# Reading a nanobody interface on the trehalose operon repressor

The target is a bacterial trehalose operon repressor: MTALHPIIKKTYFSNKNDQGRNFMPKAKFNDIYKDLKKKIEAHAYPYQSLLPSEHELTEVYDCSRNTVRRALRGLIERGYAQAIQGKGVRVLYQTPEQSTFRIGGIETFQESAARNHLNAETRVIHFSEVRCDEALSDKTGFPAGELLFDIRRVRYLDGKPLILDKNLFRTDLVPGLTPEIASHSIYAYIEDTLGMTIVTSKRRMTVERATEEDEALLDLGNYNCLAVITSQAFNDNGIQLEYTVSRHHPERFCFEDTATRQRTTAR

The starting binder is a nanobody (VHH): QVQLVESGGGLVQPGGSLRLSCAASRSLSDFYSVGWYRQAPGKERESVASHFDGGYIRYADSVKGRFTISRDNAKNTVYLQMNSLKPEDTAVYYCTTFSVEEIELSWGQGTQVTVSS

Modelled complex:
Amino acid sequence: MTALHPIIKKTYFSNKNDQGRNFMPKAKFNDIYKDLKKKIEAHAYPYQSLLPSEHELTEVYDCSRNTVRRALRGLIERGYAQAIQGKGVRVLYQTPEQSTFRIGGIETFQESAARNHLNAETRVIHFSEVRCDEALSDKTGFPAGELLFDIRRVRYLDGKPLILDKNLFRTDLVPGLTPEIASHSIYAYIEDTLGMTIVTSKRRMTVERATEEDEALLDLGNYNCLAVITSQAFNDNGIQLEYTVSRHHPERFCFEDTATRQRTTAR
Amino acid sequence: QVQLVESGGGLVQPGGSLRLSCAASRSLSDFYSVGWYRQAPGKERESVASHFDGGYIRYADSVKGRFTISRDNAKNTVYLQMNSLKPEDTAVYYCTTFSVEEIELSWGQGTQVTVSS
């Protein structure tokens, strides 16, 4: 085997498609991203250390520099690392606290519970359809006149009823939704069964006094308040499919965000 | 739409016991939760004990180890066994249910418990 013929042919020709030279094979940079992420999480690249240089990474992964840069950009955008001009890429990751139910990214309840190492269960306590009137439209952003699934779910974490979800979904965008499906991951149903991509989530977080309903549905212990996440979800065409209010026991609630400070140049 | 009838309240000495009963007009399987609240004069209502769907039970810290909630599905009745009663337990006690079908919290009329020597 000559290094020029079979490697070049396989690397260049089999990885190219009709979309042209700007298309990098998603699987290859994703594999590098996942491998680096795993090594960072395992502390093979410890907090505050520099990752190997771009050149070293091209050698390790046998790939182009653009492929490495794309994988590194993914790590940076997700807060695992930061590019330092003239020095490299520094690891920012630290092992998360394990006592809290952290909210981050667009993820399902099951994915969040697994990430937080918690046993999770969902019980659907109400499932109906409602027509979106003007008041509901103003509150939720759904067009008036739309037919919505109206769902109440209680989420158990380690056997305790700690989260109340009040979900509204457009019936025409989430057809075939049932209480049985809603007792599992609704996002998995939308993405895997219906083939719809969920792209954007707008979220607002507040603290509210607990209501008698909250106390009847959740074990709030001695807490007289809870954390409330109000969210909208949008598909890949920017169409809103969901409006959800999640009411969380405070003891396990944790919101984390990594933001880049940008000195605006817009005037 | 559910009728809840409490009984078993009364006057008792400190250290005594009472058992409250709440008869529901429909099957207890219709409710996600059943429970007891109390309200002392001049105070806010507080949840005392709740029996959730699936068997999970919650007690207020002030009554843990002294009070026991239970249910008898054949009789559609919820109980609150109150032992080692203190003057601070003096209140009107209300039976509550949360219906999954109506998405509604329902209240009984209340029964007076007075702990006094």

The site combines a helical stretch of the target (Glu212, Glu213, Glu215, Ala216, Leu217), the loop after it (Leu218, Asp219), and strands carrying Arg123, Ile125, His126, Arg152, Val154, Tyr156, Lys160 and Pro161. It offers a hydrophobic patch bordered by charges.

Numbering is sequential along each chain, not an antibody scheme. Here, residues numbered up to 117 are the binder's, and higher ones are the target's. All structures and effects on binding are computed predictions, not measurements. Each variant is built on the running best, initially the starting design.

## S33R and S50T

Following S33R and S50T, the complex shows severely impaired predicted binding. Ser33 in CDR1 hydrogen-bonds to the backbone of the target's Ala216, while Ser50 in CDR2 has no consistent contact. The variant cannot be placed reliably, so its contacts are unknown. Arginine may be too long for a spot so near the helix, though Thr50 could also contribute.

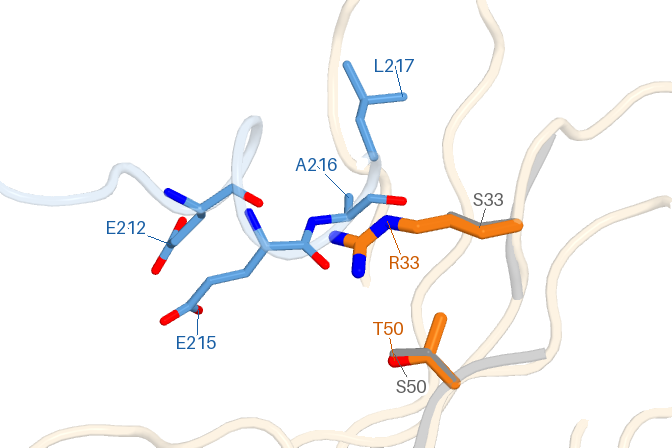
S33R and S50T overlaid on the earlier pose near Glu215, Ala216 and Leu217, with old side chains gray, new ones orange and target residues blue. Only one of the repeated predictions is pictured each time, with dashes for its possible hydrogen bonds; the discussion ignores those that don't recur across predictions.

## S33R, D53N and I103P

A quick pass on S33R, D53N and I103P predicts that they hurt binding badly, again with no dependable pose. Asp53 in CDR2 forms a salt bridge with the target's Arg123, which neutral asparagine cannot reproduce. Ile103 in CDR3 rests against His126 and Arg152, and proline would constrain that loop. Arg33 is a repeat suspect, but is not tested alone.

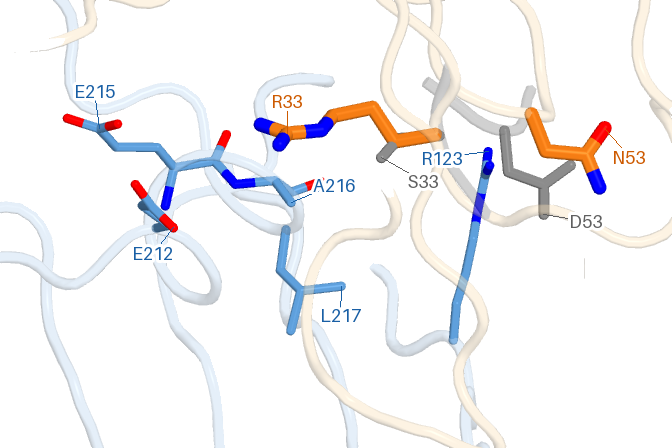
S33R and D53N overlaid on the earlier pose near Arg123, Ala216 and Leu217.

## Y56F and R58G

Introduced into the running best, Y56F and R58G produce a large predicted loss in binding. Both CDR2 residues engage the target's Asp219. Phe56 still lies against Lys160, Pro161 and Asp219, but lacks the hydroxyl that bonded to the aspartate. Gly58 gives up arginine's salt bridge to Asp219 and its hydrogen bond to the Gly221 backbone. Stripping both polar partners from one carboxylate plausibly explains the loss.

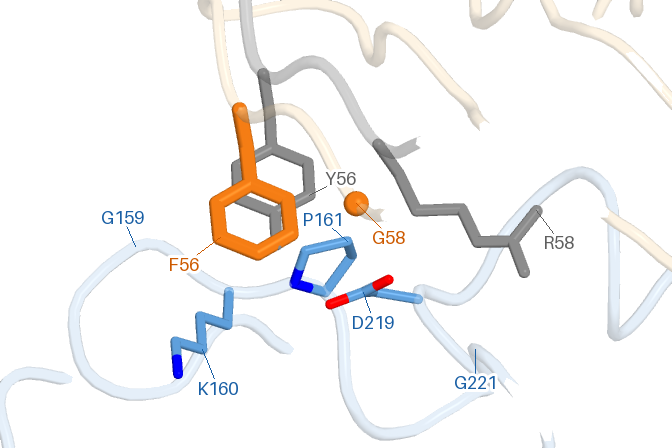
Y56F and R58G beside Lys160, Pro161, Asp219 and Gly221.

## Y32F, R58K and F98Y

Should Y32F, R58K and F98Y be adopted, the target is expected to be held more tightly. In CDR1, Phe32 loses tyrosine's hydrogen bonds to Tyr156 and the Leu217 backbone, but adds Val154 to its hydrophobic neighbors Ile125 and Leu217. Lys58 moves the salt bridge from Asp219 to Glu215 and bonds to the backbone of Glu215 and Leu218. In CDR3, Tyr98 keeps the ring's contacts and adds a hydrogen bond to Glu213.

Any of these could help, and all three carry forward in the new running best.

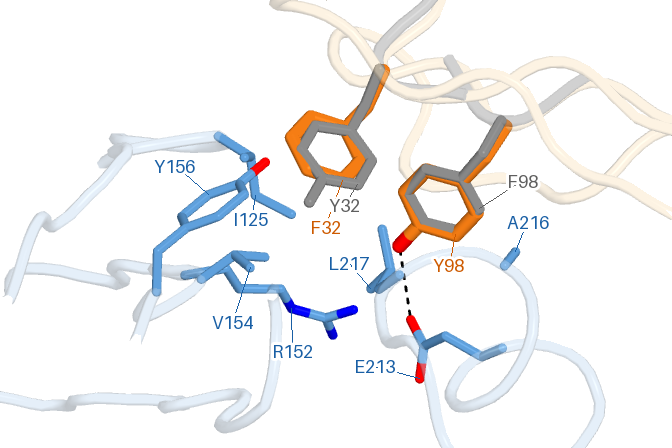
Y32F and F98Y among Ile125, Val154, Tyr156, Glu213 and Leu217.

## S33W, Y98M and I103Q

Predicted affinity after S33W, Y98M and I103Q stands far below that of the running best. No trustworthy complex emerges. Tryptophan puts great bulk where serine met Ala216, methionine removes the ring lying along Glu213, Ala216 and Leu217, and glutamine replaces a hydrophobic contact with His126 and Arg152. Crowding and lost packing are both reasonable guesses.

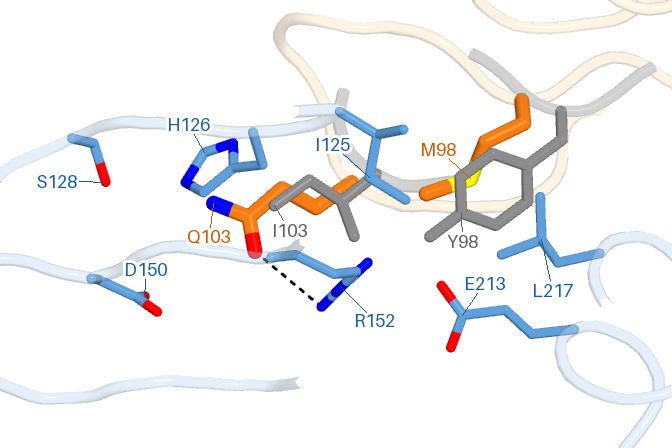
Y98M and I103Q near Ile125, His126, Arg152, Glu213 and Leu217.

## G54Y and Y56F

G54Y with Y56F probably impairs binding severely, and the binder's position becomes uncertain. Gly54 in CDR2 only grazes the target's Arg123, but glycine allows backbone angles that other residues resist, so tyrosine may distort the loop or simply not fit. Phe56 again removes the hydroxyl serving Asp219.

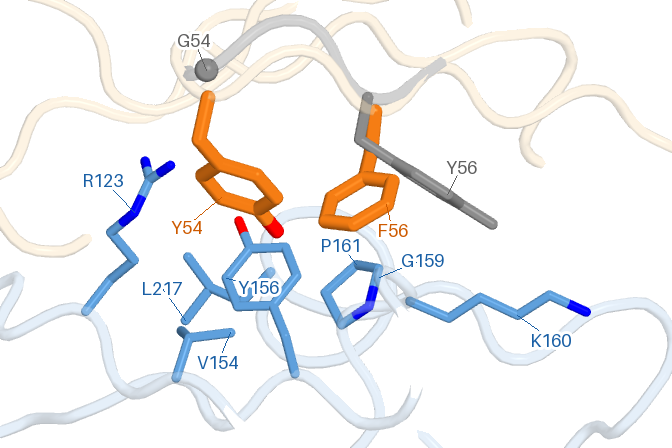
G54Y and Y56F overlaid on the earlier pose near Arg123, Tyr156, Lys160 and Pro161.

## Y56I, Y98P and L105I

Following Y56I, Y98P and L105I, the modelled complex shows much poorer binding and no settled arrangement. Two interface tyrosines disappear, along with their hydrogen bonds to Asp219 and Glu213, and proline may bend the base of CDR3. Changing Leu105, which touches the target's Glu212, looks milder, but its share is unknown.

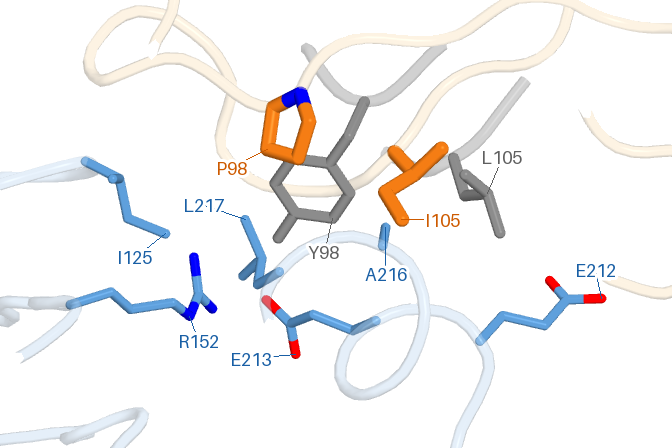
Y98P and L105I near Glu212, Glu213, Ala216 and Leu217.

## S33G, G54F and Y98R

At a first look, S33G, G54F and Y98R seem very damaging to predicted binding, leaving no credible pose. Gly33 has no side chain to offer Ala216, and Phe54 again puts a ring in place of glycine. Arg98 might seem a match for Glu213, but it would also bring charge near the target's Arg152 and hydrophobic Leu217.

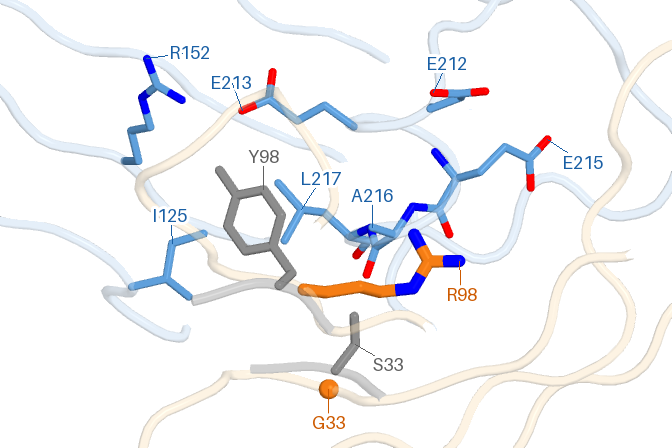
S33G and Y98R overlaid on the earlier pose near Arg152, Glu213, Ala216 and Leu217.

## F52G, G54W and V100L

Introduced into the running best, F52G, G54W and V100L produce a steep computed loss in binding. The binder no longer has a well-defined placement. Phe52 in CDR2 covers Pro161, Ala216, Leu217 and Leu218, so glycine would leave a hydrophobic gap. Trp54 is another aromatic replacing glycine, and Leu100 enlarges a CDR3 valine that already meets Ile125.

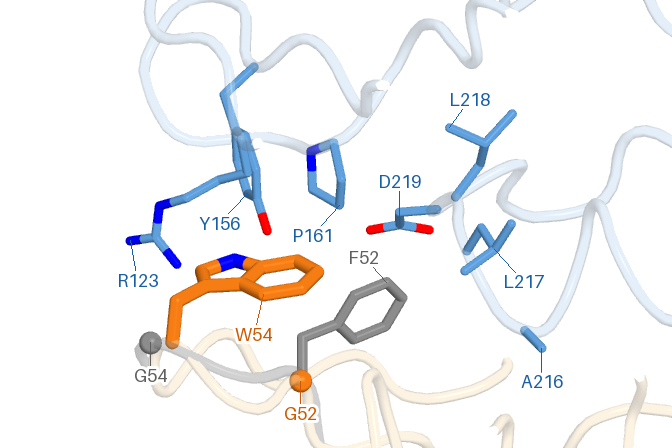
F52G and G54W overlaid on the earlier pose near Arg123, Pro161, Leu217 and Leu218.

## D53R and Y98L

Should D53R and Y98L be adopted, the prediction is that the target will be held far more weakly, in no clear orientation. Asp53 only brushes Arg123 and Tyr156 in this running best, yet reversing its charge could repel Arg123. Leu98 stays hydrophobic but offers neither a flat ring for the helix nor a hydroxyl for Glu213.

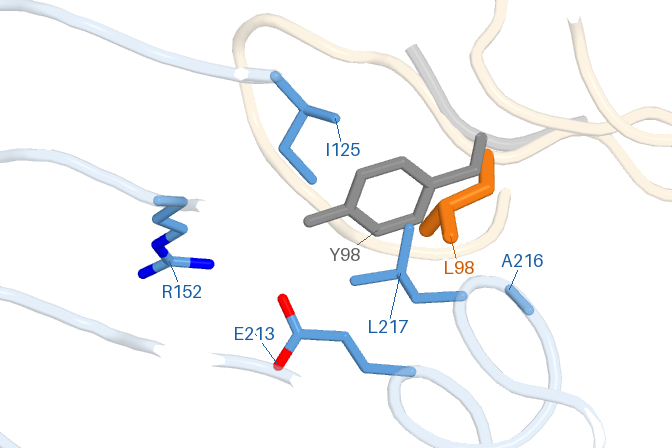
Y98L overlaid on the earlier pose near Glu213, Ala216 and Leu217.

## F32M and Y98S

Computed affinity after F32M and Y98S falls well below that of the running best, by a large margin. The pose is too uncertain to read. Both original rings touch the target's Leu217, with Phe32 also covering Ile125 and Val154. Flexible methionine and tiny serine probably cannot fill the same space.

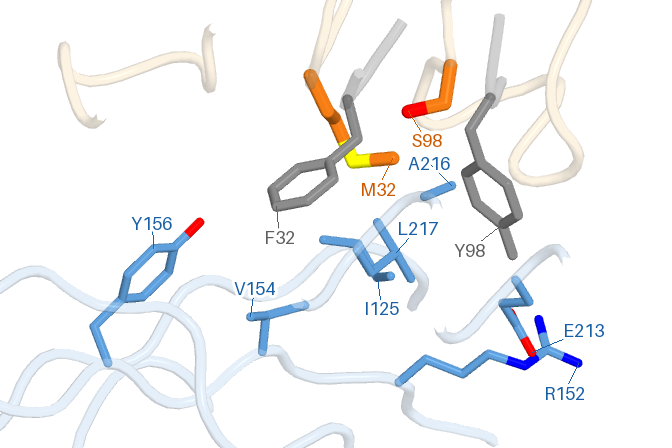
F32M and Y98S around Ile125, Val154, Glu213 and Leu217.

## Y56F and I103F

Y56F with I103F is likely to impair binding greatly. Both phenylalanines keep their predecessors' packing partners, so the only bond lost at these positions is Tyr56's to Asp219. Elsewhere, the binder's framework loses the Glu44 salt bridge to Arg209 and the Tyr37 and Arg45 bonds to Glu212. This points again to the hydroxyl, although the bulkier Phe103 could be shifting the binder.

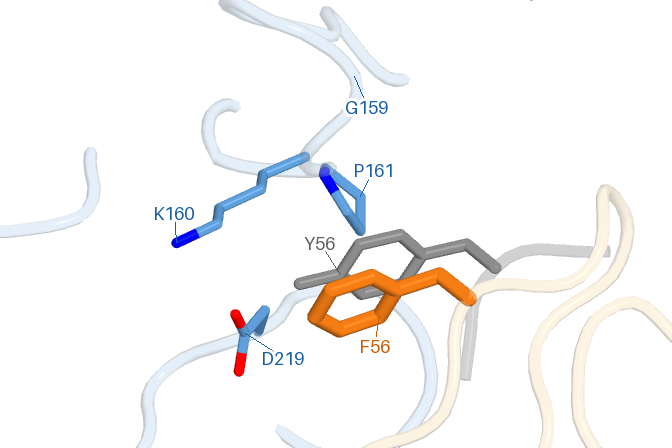
Y56F beside Gly159, Lys160, Pro161 and Asp219.

## S33N and F52W

Following S33N and F52W, the complex shows sharply reduced predicted binding. Locally it looks attractive: Asn33 keeps the hydrogen bond to Ala216, and Trp52 adds bonds to the backbone of Ala216 and Leu217. However, the binder's Tyr37, Glu44 and Lys58 lose bonds to Glu212, Arg209 and Glu215, respectively. The larger side chains may gain their contacts by displacing the rest of the interface.

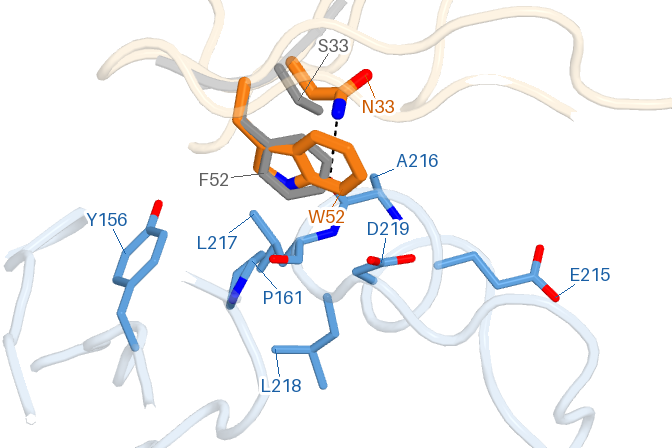
S33N and F52W near Pro161, Ala216, Leu217 and Asp219.

## V100T and I103G

A quick pass on V100T and I103G suggests that they help predicted binding. Thr100, similar in shape to valine, retains the Ile125 contact and the backbone hydrogen bond to His126. Gly103 trades side-chain packing against His126 and Arg152 for hydrogen bonds to both through its backbone. Tyr98 gains Ile125 while losing its bond to Glu213, and Tyr37 now bonds to the Ala216 backbone.

Removing bulk may let CDR3 settle closer, though neither substitution is isolated. Both join the running best.

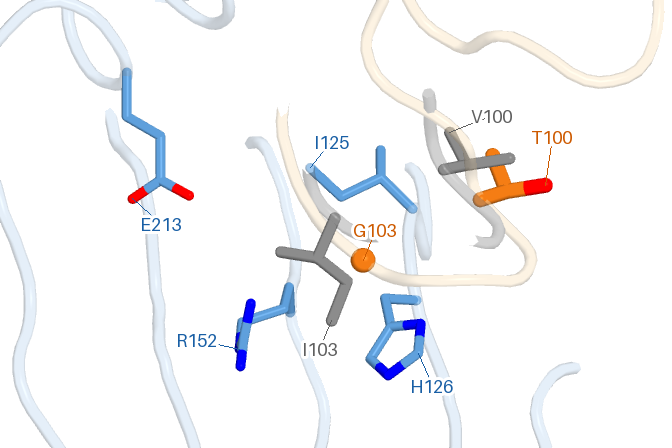
V100T and I103G beside Ile125, His126 and Arg152.

## S33V and E101R

Introduced into the running best, S33V and E101R produce a predicted gain in binding. The contacts do not readily explain it. Val33 loses serine's hydrogen bond and only skims Ala216 and Leu217, while Arg101 in CDR3 loses a backbone bond to His126. Phe32 does gain a contact with Arg123.

Both substitutions carry forward. Evidently the Ser33 hydrogen bond is dispensable here, so the earlier results at 33 may have more to do with fit, or with the accompanying substitutions.

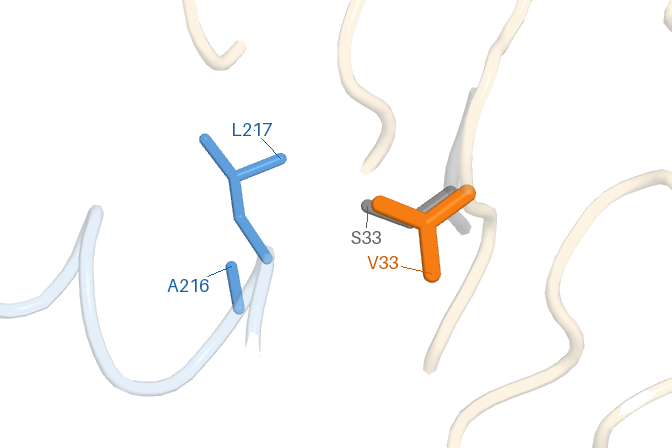
S33V next to Ala216 and Leu217.

## Y56R, G103N and L105Q

Should Y56R, G103N and L105Q be adopted, the target is expected to be held much less tightly. No convincing pose remains. Arg56 could in principle pair with Asp219, but replaces the ring spanning Gly159, Lys160 and Pro161 with a positive charge beside that lysine. Asn103 may disturb the backbone bonds to His126 and Arg152, and Gln105 changes a residue now resting on Glu212, Glu213 and Ala216.

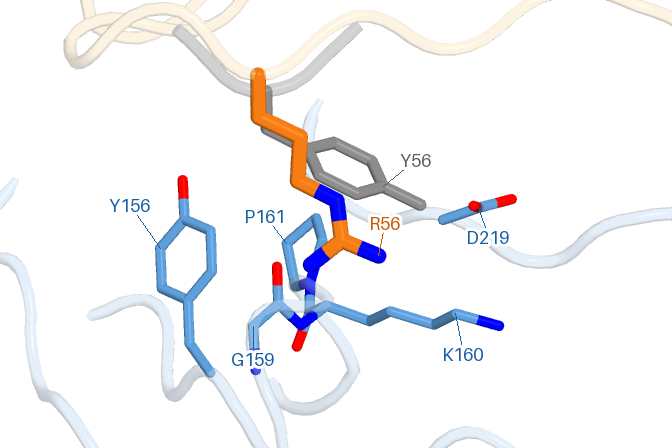
Y56R overlaid on the earlier pose near Lys160, Pro161 and Asp219.

## F32E and T100G

Predicted affinity after F32E and T100G stands below that of the running best. Phe32 contacts Arg123, Ile125, Val154, Tyr156 and Leu217, whereas Glu32 keeps only Ile125. Gly100 bonds through its backbone to His126 and Arg152, but gives up Ile125, as does Tyr98. Uncovering the hydrophobic patch and putting a charge beside it is the likely cost.

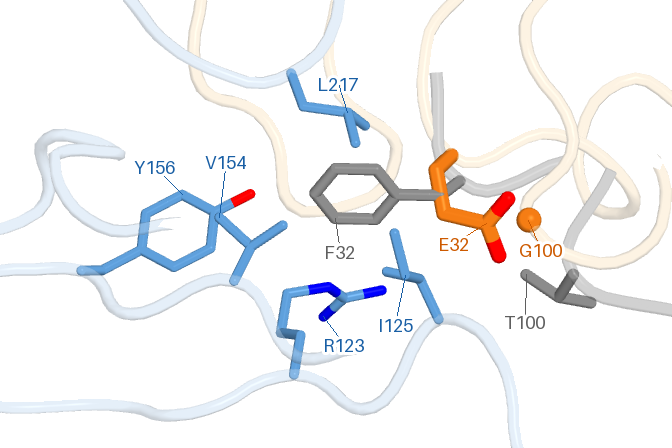
F32E and T100G near Arg123, Ile125, Val154, Tyr156 and Leu217.

## What this target wants from a binder

The overall best design carries Y32F, S33V, R58K, F98Y, V100T, E101R and I103G. Its modelled interface is confident, and its predicted binding is far better than the starting design's.

Its sequence is: QVQLVESGGGLVQPGGSLRLSCAASRSLSDFFVVGWYRQAPGKERESVASHFDGGYIKYADSVKGRFTISRDNAKNTVYLQMNSLKPEDTAVYYCTTYSTREGELSWGQGTQVTVSS

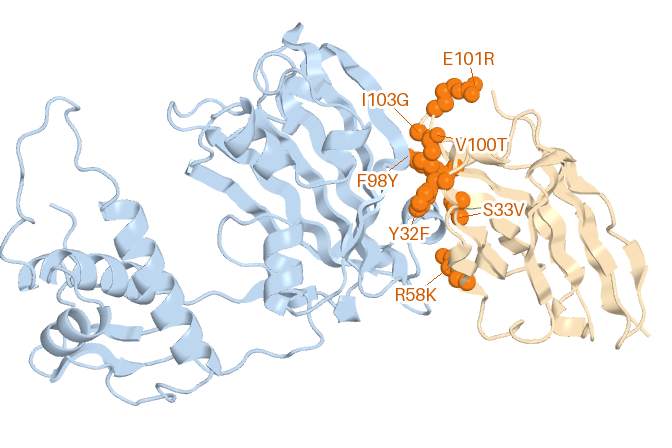
The final complex, with the target pale blue, the binder pale orange and side chains that differ from the start as orange spheres.

The predictions favor aromatic cover around the target's Leu217. The binder's Phe32 spans the patch containing Ile125 and Val154, Phe52 reaches Pro161, and Tyr98 touches Ile125 while hydrogen-bonding to Arg152.

At the rim, they favor Tyr56 with its hydroxyl on Asp219, Lys58 against the backbone of Glu215 and Leu218, and Asp53 paired with Arg123. In CDR3, compact Thr100 and Gly103 bond through their backbone to His126, with Gly103 also reaching Arg152. Leu105 and the framework's Tyr37, Arg45 and Trp107 hold the helix, and position 33 accommodates serine or valine.

The predictions discourage bulk at 33, aromatics at 54, charge at 32, glycine or tryptophan at 52, nonaromatic residues at 98, and replacing Tyr56. Because every variant combines substitutions, these are recurring patterns or single hints rather than isolated effects. Throughout, overall fit appears to matter more than adding local hydrogen bonds.